Designing a minibinder against a Pseudomonadaceae antitoxin

This site on an antitoxin from Pseudomonadaceae poses two chemical problems at once. One part is an extended loop rich in lysine, arginine and serine, with backbone groups available for hydrogen bonding. The other is a largely helical surface where leucine and tyrosine lie among charges of both signs. A binder must cover the nonpolar patches while replacing the water it strips from the polar groups.

The target sequence, possibly one domain of the protein, is: MTTAAKRSIKRSSSTPETPSFWSMAHELSKNTEYERLERIRAGFEPYWLLATKAAFGLTIPMIAGIANVSASTMERRLRSTDALDPVASERIDRLAQVAVLAEDVFEQRDAASRWMATPNDSLGGNTPLSLCETELGARQIRRVLHAIEWGGVV

The starting binder, 86 residues long, is: SINIKELLSSEELVDIVDSVEADLGGKYTKDEYADELMEKIVDKLEEKNIDVDGMNIEFAIIYPDDNGKYYPVQVYLYDEDEDDDQ

Backbone model:
């Protein structure tokens, strides 16, 4: 058995901090619609799920539900680094775009995160996050955010 | 540089990660996880007769806050010369 001591392989110790959901979402928002479509078709990296979970304080069942997979499937994707399917990728892309808009409207990241994750009576008790699972729901959320911005809600 | 997924299948990576967790047990640091992961990746590549002498492994590791569990994010092999001269 050859020991690791005979190899010139070494691990990089300069690994950057794990990228935040927000840093990734802002980078994604710089893409054209064509580039975003290509990323969705290729599939998002599975750590988007962990980043999203952290950004909005979600439970494993909640983030697995957004990805439309079982918790065990989510874990296997994370372990294999396999890309997410296009459905999950599109949901995350859509959520990221809405989140960036919310951050802009509230002018504070923490306020945007809380708003996105909080059940809202005017949305039938749904969270804005859950409505972003569909394009129709996301359009509703964008309209609400614009009303907050233009309607003078503090 | 070469993404590790060009050399190892999804099942091989899952098996490696499972083996890392089994060998380390219930509690470990980021550095312990990274060192064990690297060792098992290299062992698997050698098992497949893939020559990795003179190469470096770079990867990022995510820490899930809830469980303290680690996952590999991006794993690349690259020549030492690429590291310094590119």
């Amino acid at each position: 058995m050859t020991t690791a001591a005979k190899r010139s392989i070494k691990r990089s110790s300069s690994t950057p901090e794990t990228p935040s959901f927000w840093s990734m979402a802002h980078e994604l928002s710089k893409n054209t619609e064509y580039e975003r479509l290509e990323r969705i078709r290729a599939g998002f990296e599975p750590y988007w799920l962990l980043a999203t979970k952290a950004a909005f304080g979600l439970t494993i069942p909640m983030i697995a539900g957004i990805a439309n997979v079982s918790a065990s499937t989510m874990e296997r994707r994370l372990r294999s680094t396999d890309a997410l399917d296009p459905v999950a990728s599109e949901r995350i892309d859509r959520l990221a775009q809405v989140a960036v808009l919310a951050e802009d409207v509230f002018e504070q990241r923490d306020a945007a995160s809380r708003w996105m994750a909080t059940p809202n009576d005017s949305l039938g008790g749904n969270t804005p996050l859950s409505l972003c699972e569909t394009e129709l729901g996301a359009r509703q959320i964008r309209r609400v955010l614009h009303a907050i911005e233009w309607g003078g809600v503090v | 540089s070469i993404n590790i997924k060009e050399l190892l299948s999804s099942e091989e990576l899952v098996d490696i990660v499972d083996s890392v967790e089994a060998d380390l047990g219930g509690k470990y640091t980021k550095d312990e996880y990274a060192d064990e992961l690297m060792e098992k990746i290299v062992d698997k590549l050698e098992e497949k007769n893939i020559d990795v002498d003179g190469m470096n492994i770079e990867f990022a590791i995510i820490y899930p806050d809830d469980n303290g569990k680690y996952y590999p994010v991006q794993v690349y092999l690259y020549d030492e010369d690429e590291d310094d001269d590119q």

All structures and binding effects here are model predictions, and experiments might show otherwise. In each round a script edits the binder, and the result is compared with the reference, the best design so far.

At the outset, the binder's first helix lies against target Arg79 and Ser80. Its second helix and first strand meet the target loop from Arg7 to Ser12, and its other strands face target Tyr47, Leu50 and their neighbors.

Round 1 makes p.Asn56Tyr in the first strand, and my read is a probable gain in predicted affinity. Asparagine only grazes target Ile9 and Lys10, whereas tyrosine rests against Lys10. A lysine has a long hydrocarbon stem, which the ring may usefully cover. Although binder Ile62 loses contact with target Tyr47, this design becomes the reference.

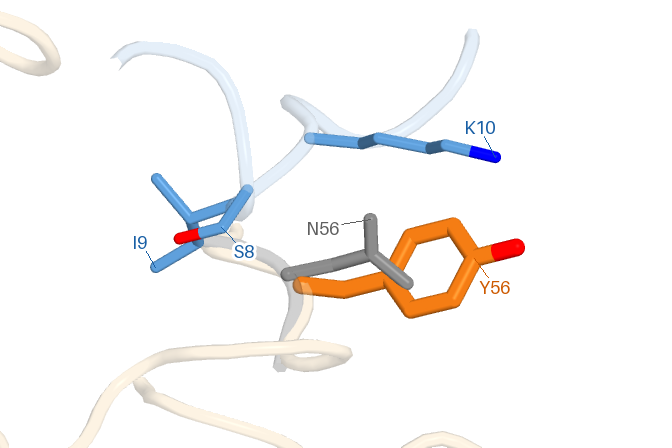
The edit p.Asn56Tyr beside target Ser8, Ile9 and Lys10, with the old side chain gray, the new one orange and target residues blue. Dashes in these pictures mark polar contacts in a single prediction; the text goes by what most predictions agree on, which may be fewer bonds.

Round 2 makes p.Ala34Glu in the second helix. The thing to know is that it greatly weakens the predicted interaction. Alanine sits against target Arg11, so an acid might seem a natural partner, yet the model can no longer place the binder reliably. Perhaps the space suits only a small side chain. The reference stands.

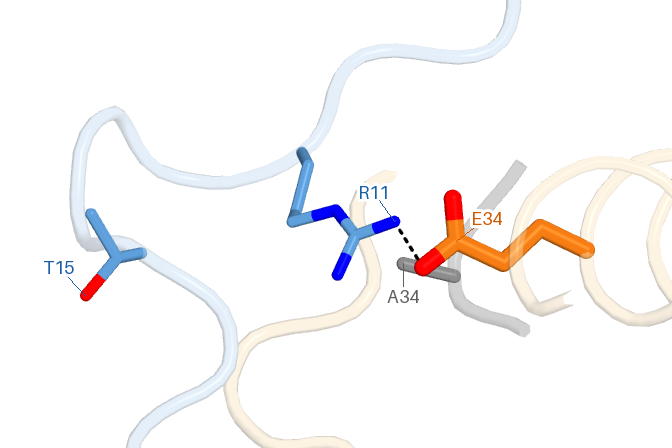
The edit p.Ala34Glu near target Arg11 and Thr15.

Round 3 combines p.Leu13Arg in the first helix with p.Pro64Asp in the second strand. Relative to the reference, the pair seems to favor complex formation strongly in the model. Arginine keeps leucine's contact with target Ser80, adding a hydrogen bond to its backbone and a salt bridge to target Asp82. Aspartate trades proline's contact with target Thr18 for Leu50, Ile60 and a salt bridge to Lys53. Meanwhile binder Lys5 switches from target Asp82 to Glu45, and binder Asp31 lets go of target Arg11. Both new charges find partners, but this round cannot divide the credit. Both edits enter the reference.

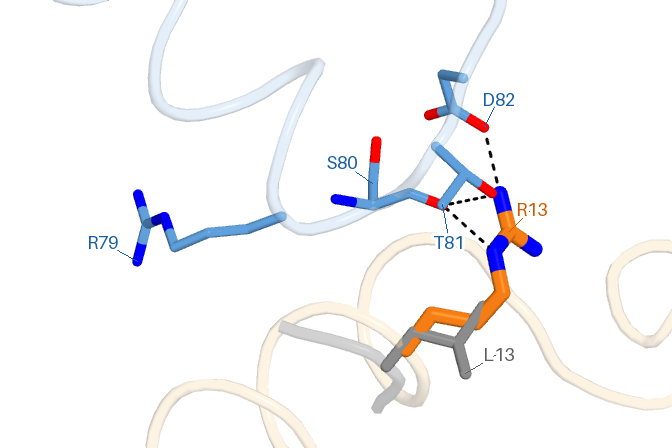
The edit p.Leu13Arg beside target Arg79, Ser80, Thr81 and Asp82.

Round 4 pairs p.Asp53Phe, in a loop, with p.Tyr56Asp. My read is probably no real difference in predicted affinity. Position 53 exchanges its salt bridge with target Arg7 for packing against the same residue, while position 56 still touches target Lys10. Both edits may be neutral, or they may cancel. Neither is kept.

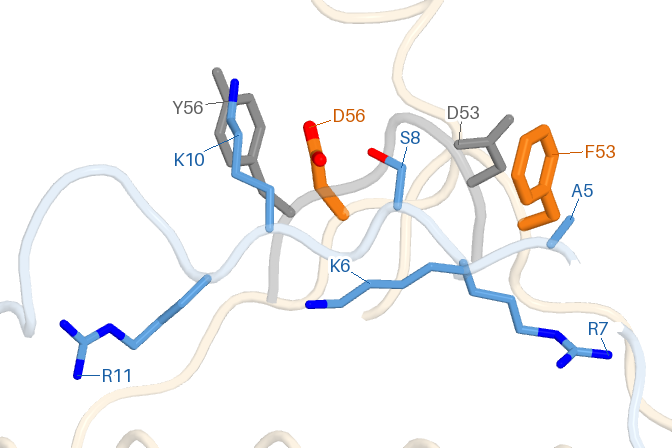
The edits p.Asp53Phe and p.Tyr56Asp along the target segment from Ala5 to Arg11.

Round 5 brings p.Phe59Met to the loop after the first strand, and it leaves the modelled interaction about as it was. Phenylalanine skims target Thr15 and Pro16, while flexible methionine settles against target Arg11. Elsewhere binder Glu21 gains a salt bridge to target Arg79, and binder Gln74 loses hold of target Tyr47. These shifts may balance out. Phenylalanine stays.

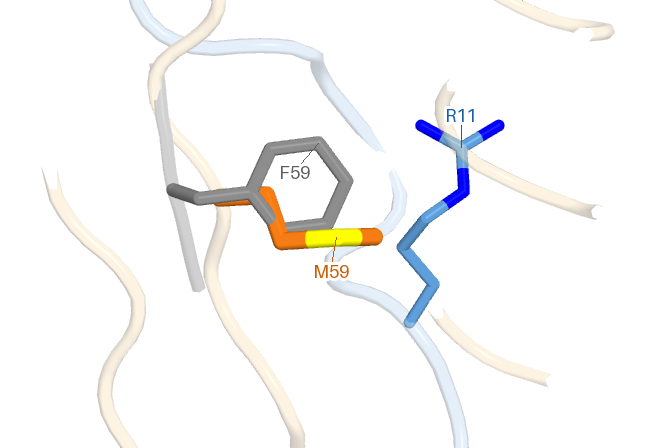
The edit p.Phe59Met beside target Arg11.

Round 6 makes p.Arg13Asn, which in the model seems to disfavor complex formation sharply relative to the reference. Arginine engages target Ser80 and Asp82, but with asparagine no dependable binding arrangement emerges. Charge cannot be the whole story, since the earlier leucine also reaches Ser80. Short, polar asparagine probably offers neither leucine's packing nor arginine's reach. Arginine stays.

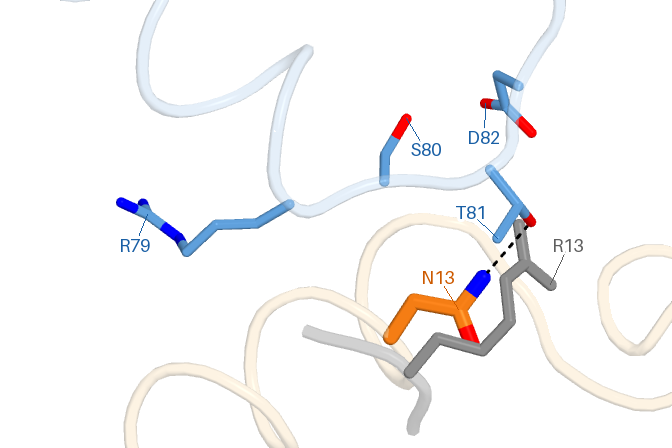
The edit p.Arg13Asn near target Arg79, Ser80, Thr81 and Asp82.

Round 7 makes p.Gln74Met, in the loop after the third strand, and I read it as a likely loss in predicted affinity. Both side chains lie against target Tyr47, but only glutamine hydrogen bonds to it. The two are similar in size, which suggests that the amide is what counts. The edit is dropped.

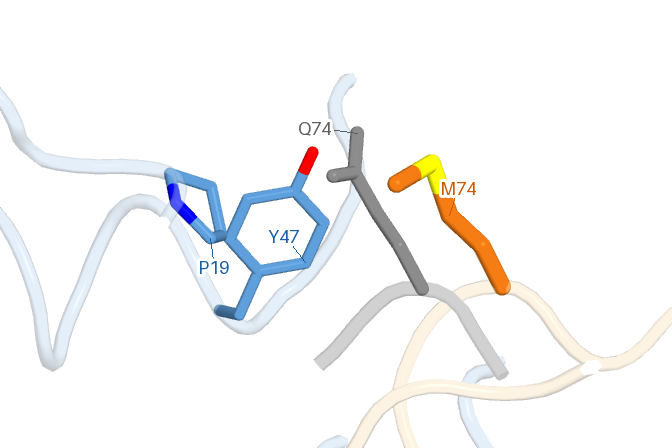
The edit p.Gln74Met near target Pro19 and Tyr47.

Round 8 combines p.Ser10Asn, in the first helix, with p.Asp53Asn. The point to remember is that together they weaken the predicted interaction greatly. Position 10 still hydrogen bonds to target Asp82. Position 53 replaces its salt bridge to target Arg7 with hydrogen bonds and packing, and binder Lys30 meets target Pro16. These contacts do not explain so large a fall, especially as round 4 gives up the same bridge without net cost. Neither edit can be singled out, and neither is kept.

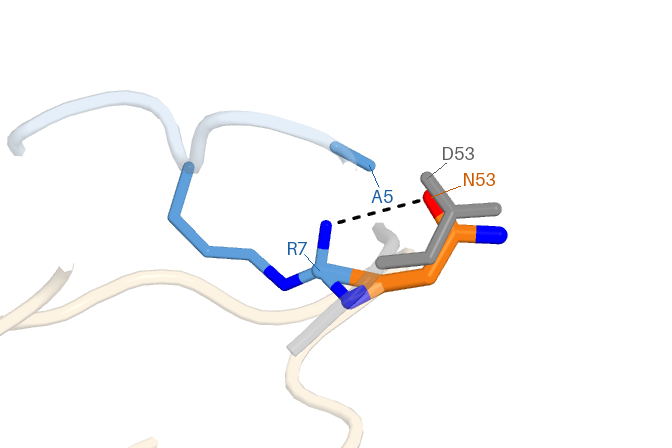
The edit p.Asp53Asn near target Ala5 and Arg7, with the old binder superimposed on the new pose.

Round 9 makes p.Asp18Asn in the first helix. Against the reference, it seems to leave modelled complex formation unaffected. The salt bridge to target Arg79 becomes a hydrogen bond, while binder Glu21, one helical turn along, forms a bridge to that arginine. One acid plausibly covers for the other. The reference is unchanged.

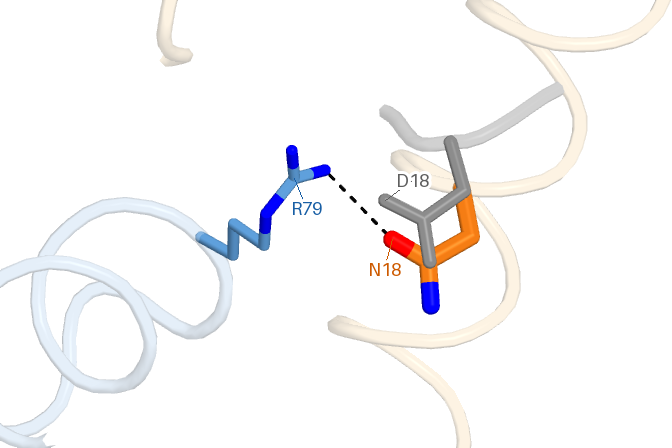
The edit p.Asp18Asn beside target Arg79.

Round 10 makes p.Ala60Thr in the second strand, and my read is that predicted affinity probably falls. Alanine only brushes the target from Thr15 to Thr18, and threonine gains no firmer contact there. Binder Gln74 also loses its hydrogen bond to target Tyr47. The branched side chain may nudge the local fit, though the contacts leave the cause uncertain. Alanine stays.

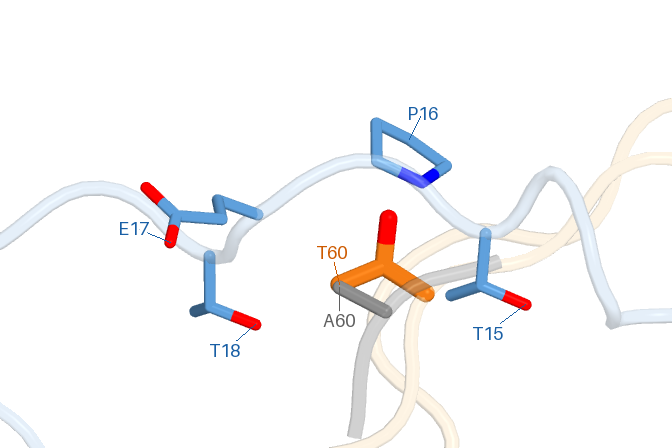
The edit p.Ala60Thr beside target Thr15, Pro16, Glu17 and Thr18.

Round 11 makes p.Lys5His, in the loop before the first helix. What matters here is that the predicted interaction hardly changes. Histidine loses lysine's salt bridge to target Glu45 but keeps the hydrogen bond to the backbone of target Thr81, adding another hydrogen bond and packing with that threonine. The closer fit may repay the lost charge. Lysine is retained.

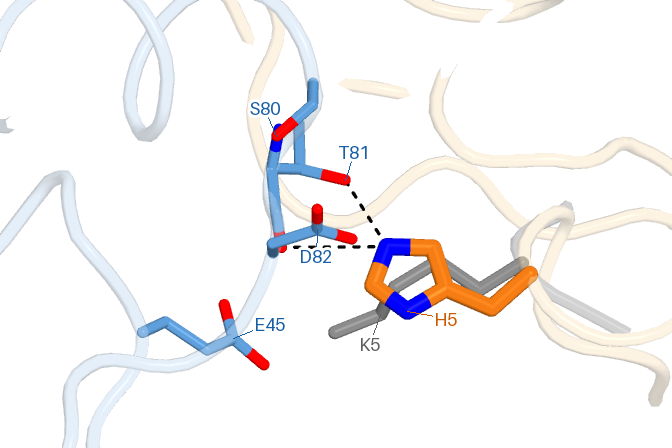
The edit p.Lys5His near target Glu45, Ser80, Thr81 and Asp82.

Round 12 pairs p.Met55Leu, in the first strand, with p.Asp66Tyr, in a loop. Compared with the reference, they appear to disfavor complex formation in the model. Position 55 loses its backbone hydrogen bond with target Lys10 and only skims Ser8 and Ile9. Tyrosine still touches target Ile60, but lacks aspartate's hydrogen bond to that backbone and its salt bridge to target Lys53. Either set of losses could be responsible, and both edits are dropped.

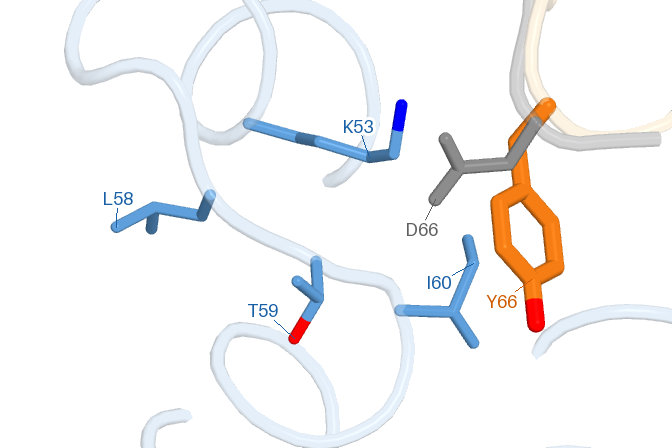
The edit p.Asp66Tyr near target Lys53, Leu58, Thr59 and Ile60.

Round 13 combines p.Asp53Gln with p.Tyr71Glu in the third strand, and I read this as a probable large loss in predicted affinity. In the reference, binder Asp53 pairs with target Arg7, and binder Tyr71 nestles among target Leu50, Glu75, Leu78 and Arg79, hydrogen bonding to Glu75. The edited binder finds no trustworthy placement. An acid beside two leucines and another acid is a reasonable suspect, but the pair does not isolate it. The reference stands.

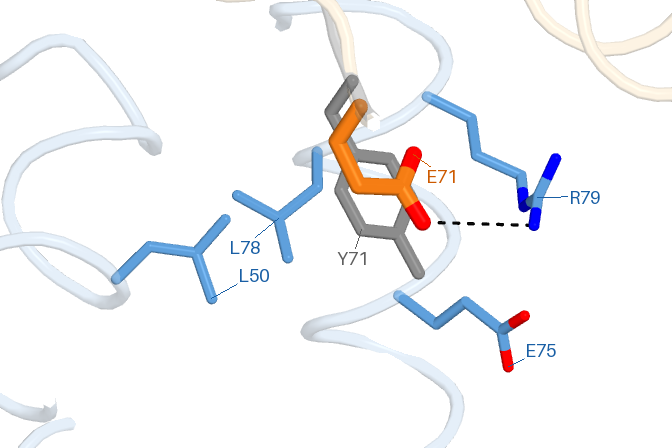
The edit p.Tyr71Glu among target Leu50, Glu75, Leu78 and Arg79.

Round 14 makes p.Tyr71Met alone. The thing to know is that it severely weakens the predicted interaction. Again the model cannot settle on a complex. Methionine could suit the target's leucines, but it has neither a broad ring nor a hydroxyl for target Glu75. Hydrophobicity alone appears insufficient here, and tyrosine stays.

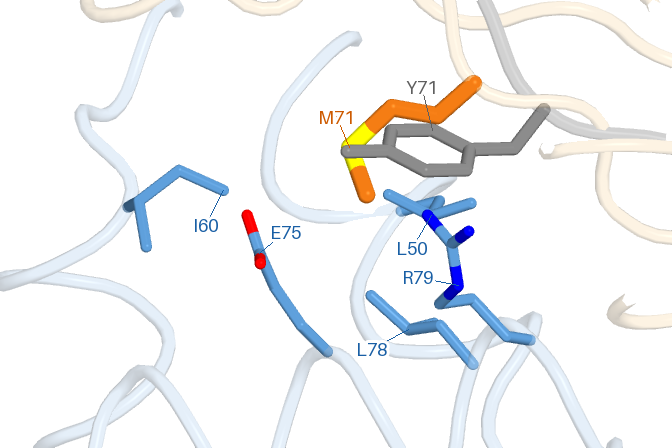
The edit p.Tyr71Met among target Leu50, Ile60, Glu75, Leu78 and Arg79.

Round 15 makes p.Val42Ala in the second helix, which seems to favor modelled complex formation over the reference. Valine presses against target Ile9, whereas alanine scarcely reaches it, so the contacts do not explain the gain. Alanine is generally more comfortable in a helix than valine, and it may also relieve crowding. This design becomes the reference.

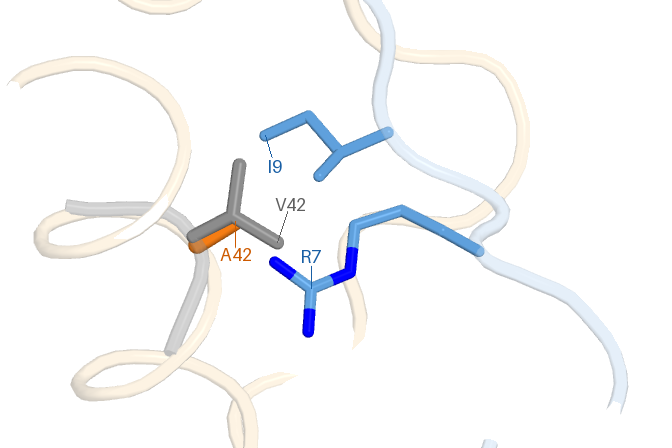
The edit p.Val42Ala near target Arg7 and Ile9.

Round 16 makes p.Val73Lys in the third strand, and my read is a probable drop in predicted affinity. Lysine keeps valine's contact with target Tyr47 and adds a salt bridge to target Glu45. However, binder Lys5 loses its own bridge to Glu45, binder Asp65 parts from target Lys53, and binder Ile61 loses a backbone hydrogen bond to target Thr18. The new charge seems to compete for an occupied partner and disturb the strands. Valine stays.

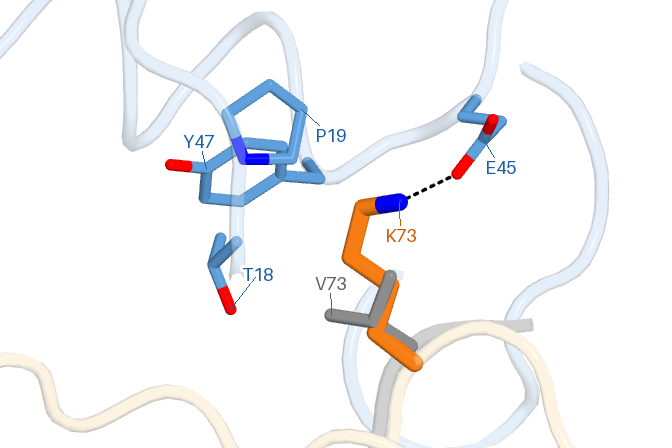
The edit p.Val73Lys near target Thr18, Pro19, Glu45 and Tyr47.

Round 17 pairs p.Val14Gln, in the first helix, with p.Tyr56Asp. Taken together, they weaken the predicted interaction. Valine touches target Arg79 and Ser80, but glutamine keeps only Arg79. Aspartate makes just glancing contact with target Ile9 and Lys10, where tyrosine leans on Lys10. Both sites lose packing, and a new contact between binder Lys5 and target Thr81 apparently does not compensate. Neither edit is kept.

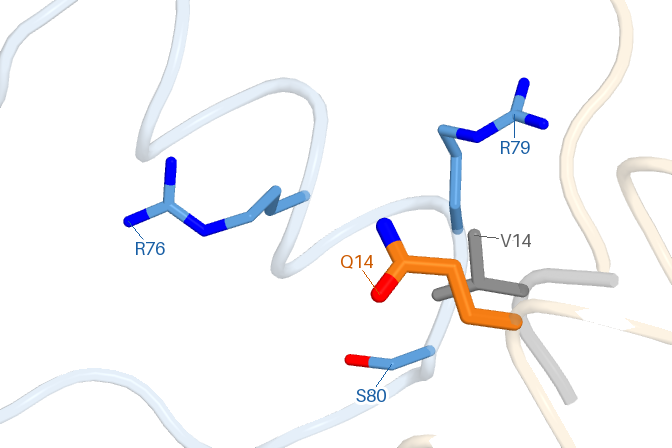
The edit p.Val14Gln near target Arg76, Arg79 and Ser80.

Round 18 makes p.Asp64Ala. Relative to the reference, it seems to disfavor complex formation heavily in the model. Aspartate touches target Leu50 and pairs with target Lys53, while alanine holds no lasting contact. Binder Asp65 loses its bridge to Lys53 and binder Asp66 its packing there, despite gains elsewhere around target Arg11 and Thr81. Asp64 probably positions this whole acidic turn, and it stays.

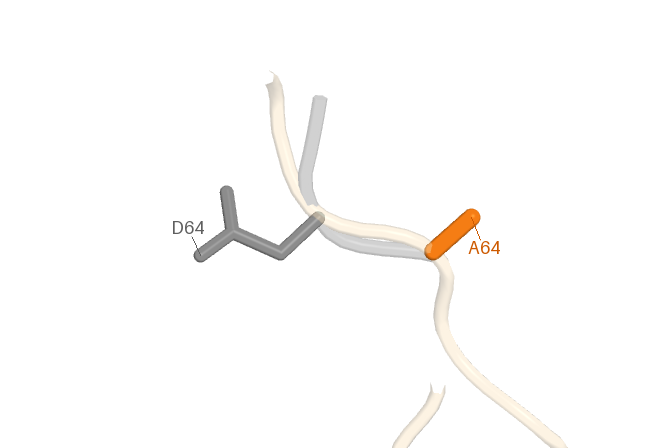
The edit p.Asp64Ala, with the old binder superimposed on the new pose and no target residue near enough to draw.

Round 19 makes p.Tyr56Asp alone, and I read it as probably no real change in predicted affinity. Aspartate makes only faint contact with target Lys10, so the ring is not essential. General attraction to this basic loop may substitute for packing in a way the original asparagine cannot, though no salt bridge appears. The result also points to p.Val14Gln as the likelier cause of the loss in round 17. Tyrosine stays.

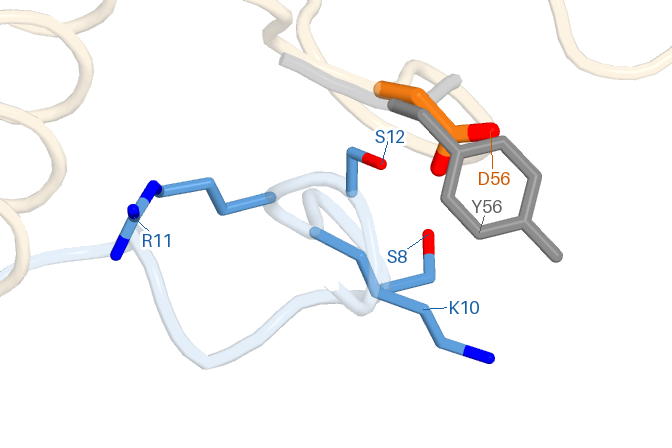
The edit p.Tyr56Asp near target Ser8, Lys10, Arg11 and Ser12.

The best design overall comes from round 15 and carries p.Leu13Arg, p.Val42Ala, p.Asn56Tyr and p.Pro64Asp. It is predicted to bind far better than the starting binder, and its interface is modelled with confidence.

Its sequence is: SINIKELLSSEERVDIVDSVEADLGGKYTKDEYADELMEKIADKLEEKNIDVDGMYIEFAIIYDDDNGKYYPVQVYLYDEDEDDDQ

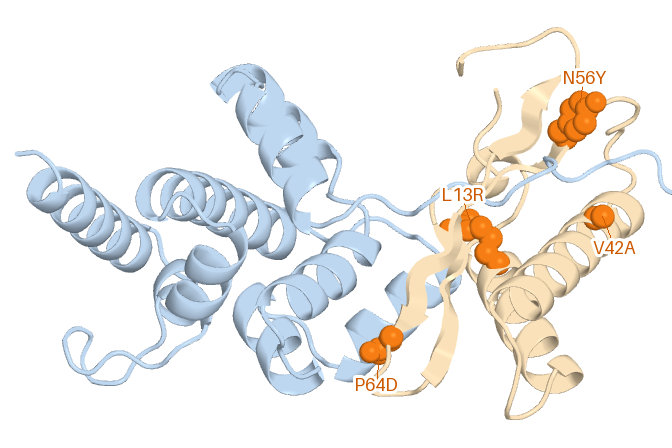
The whole final complex, with the target pale blue, the binder pale orange and side chains that differ from the start shown as orange spheres.

On the helical part of this target, the predictions favor three binder anchors: a long, positive Arg13 for target Ser80 and Asp82, an acidic Asp64 for target Lys53, and an aromatic, hydrogen-bonding Tyr71 among target Leu50, Glu75, Leu78 and Arg79. They also favor the amide of binder Gln74 against target Tyr47, and compact nonpolar residues at binder position 73 and probably 14.

Along the target loop, the favored design keeps backbone pairing through binder Met55 and Ile57, alanine at 34, 42 and 60, and tyrosine or aspartate at 56. Binder positions 5, 18 and 59 tolerate the substitutions tried. The predictions argue against shortening the anchors, enlarging the side chains at 34 and 60, or adding a charge whose intended partner is already taken.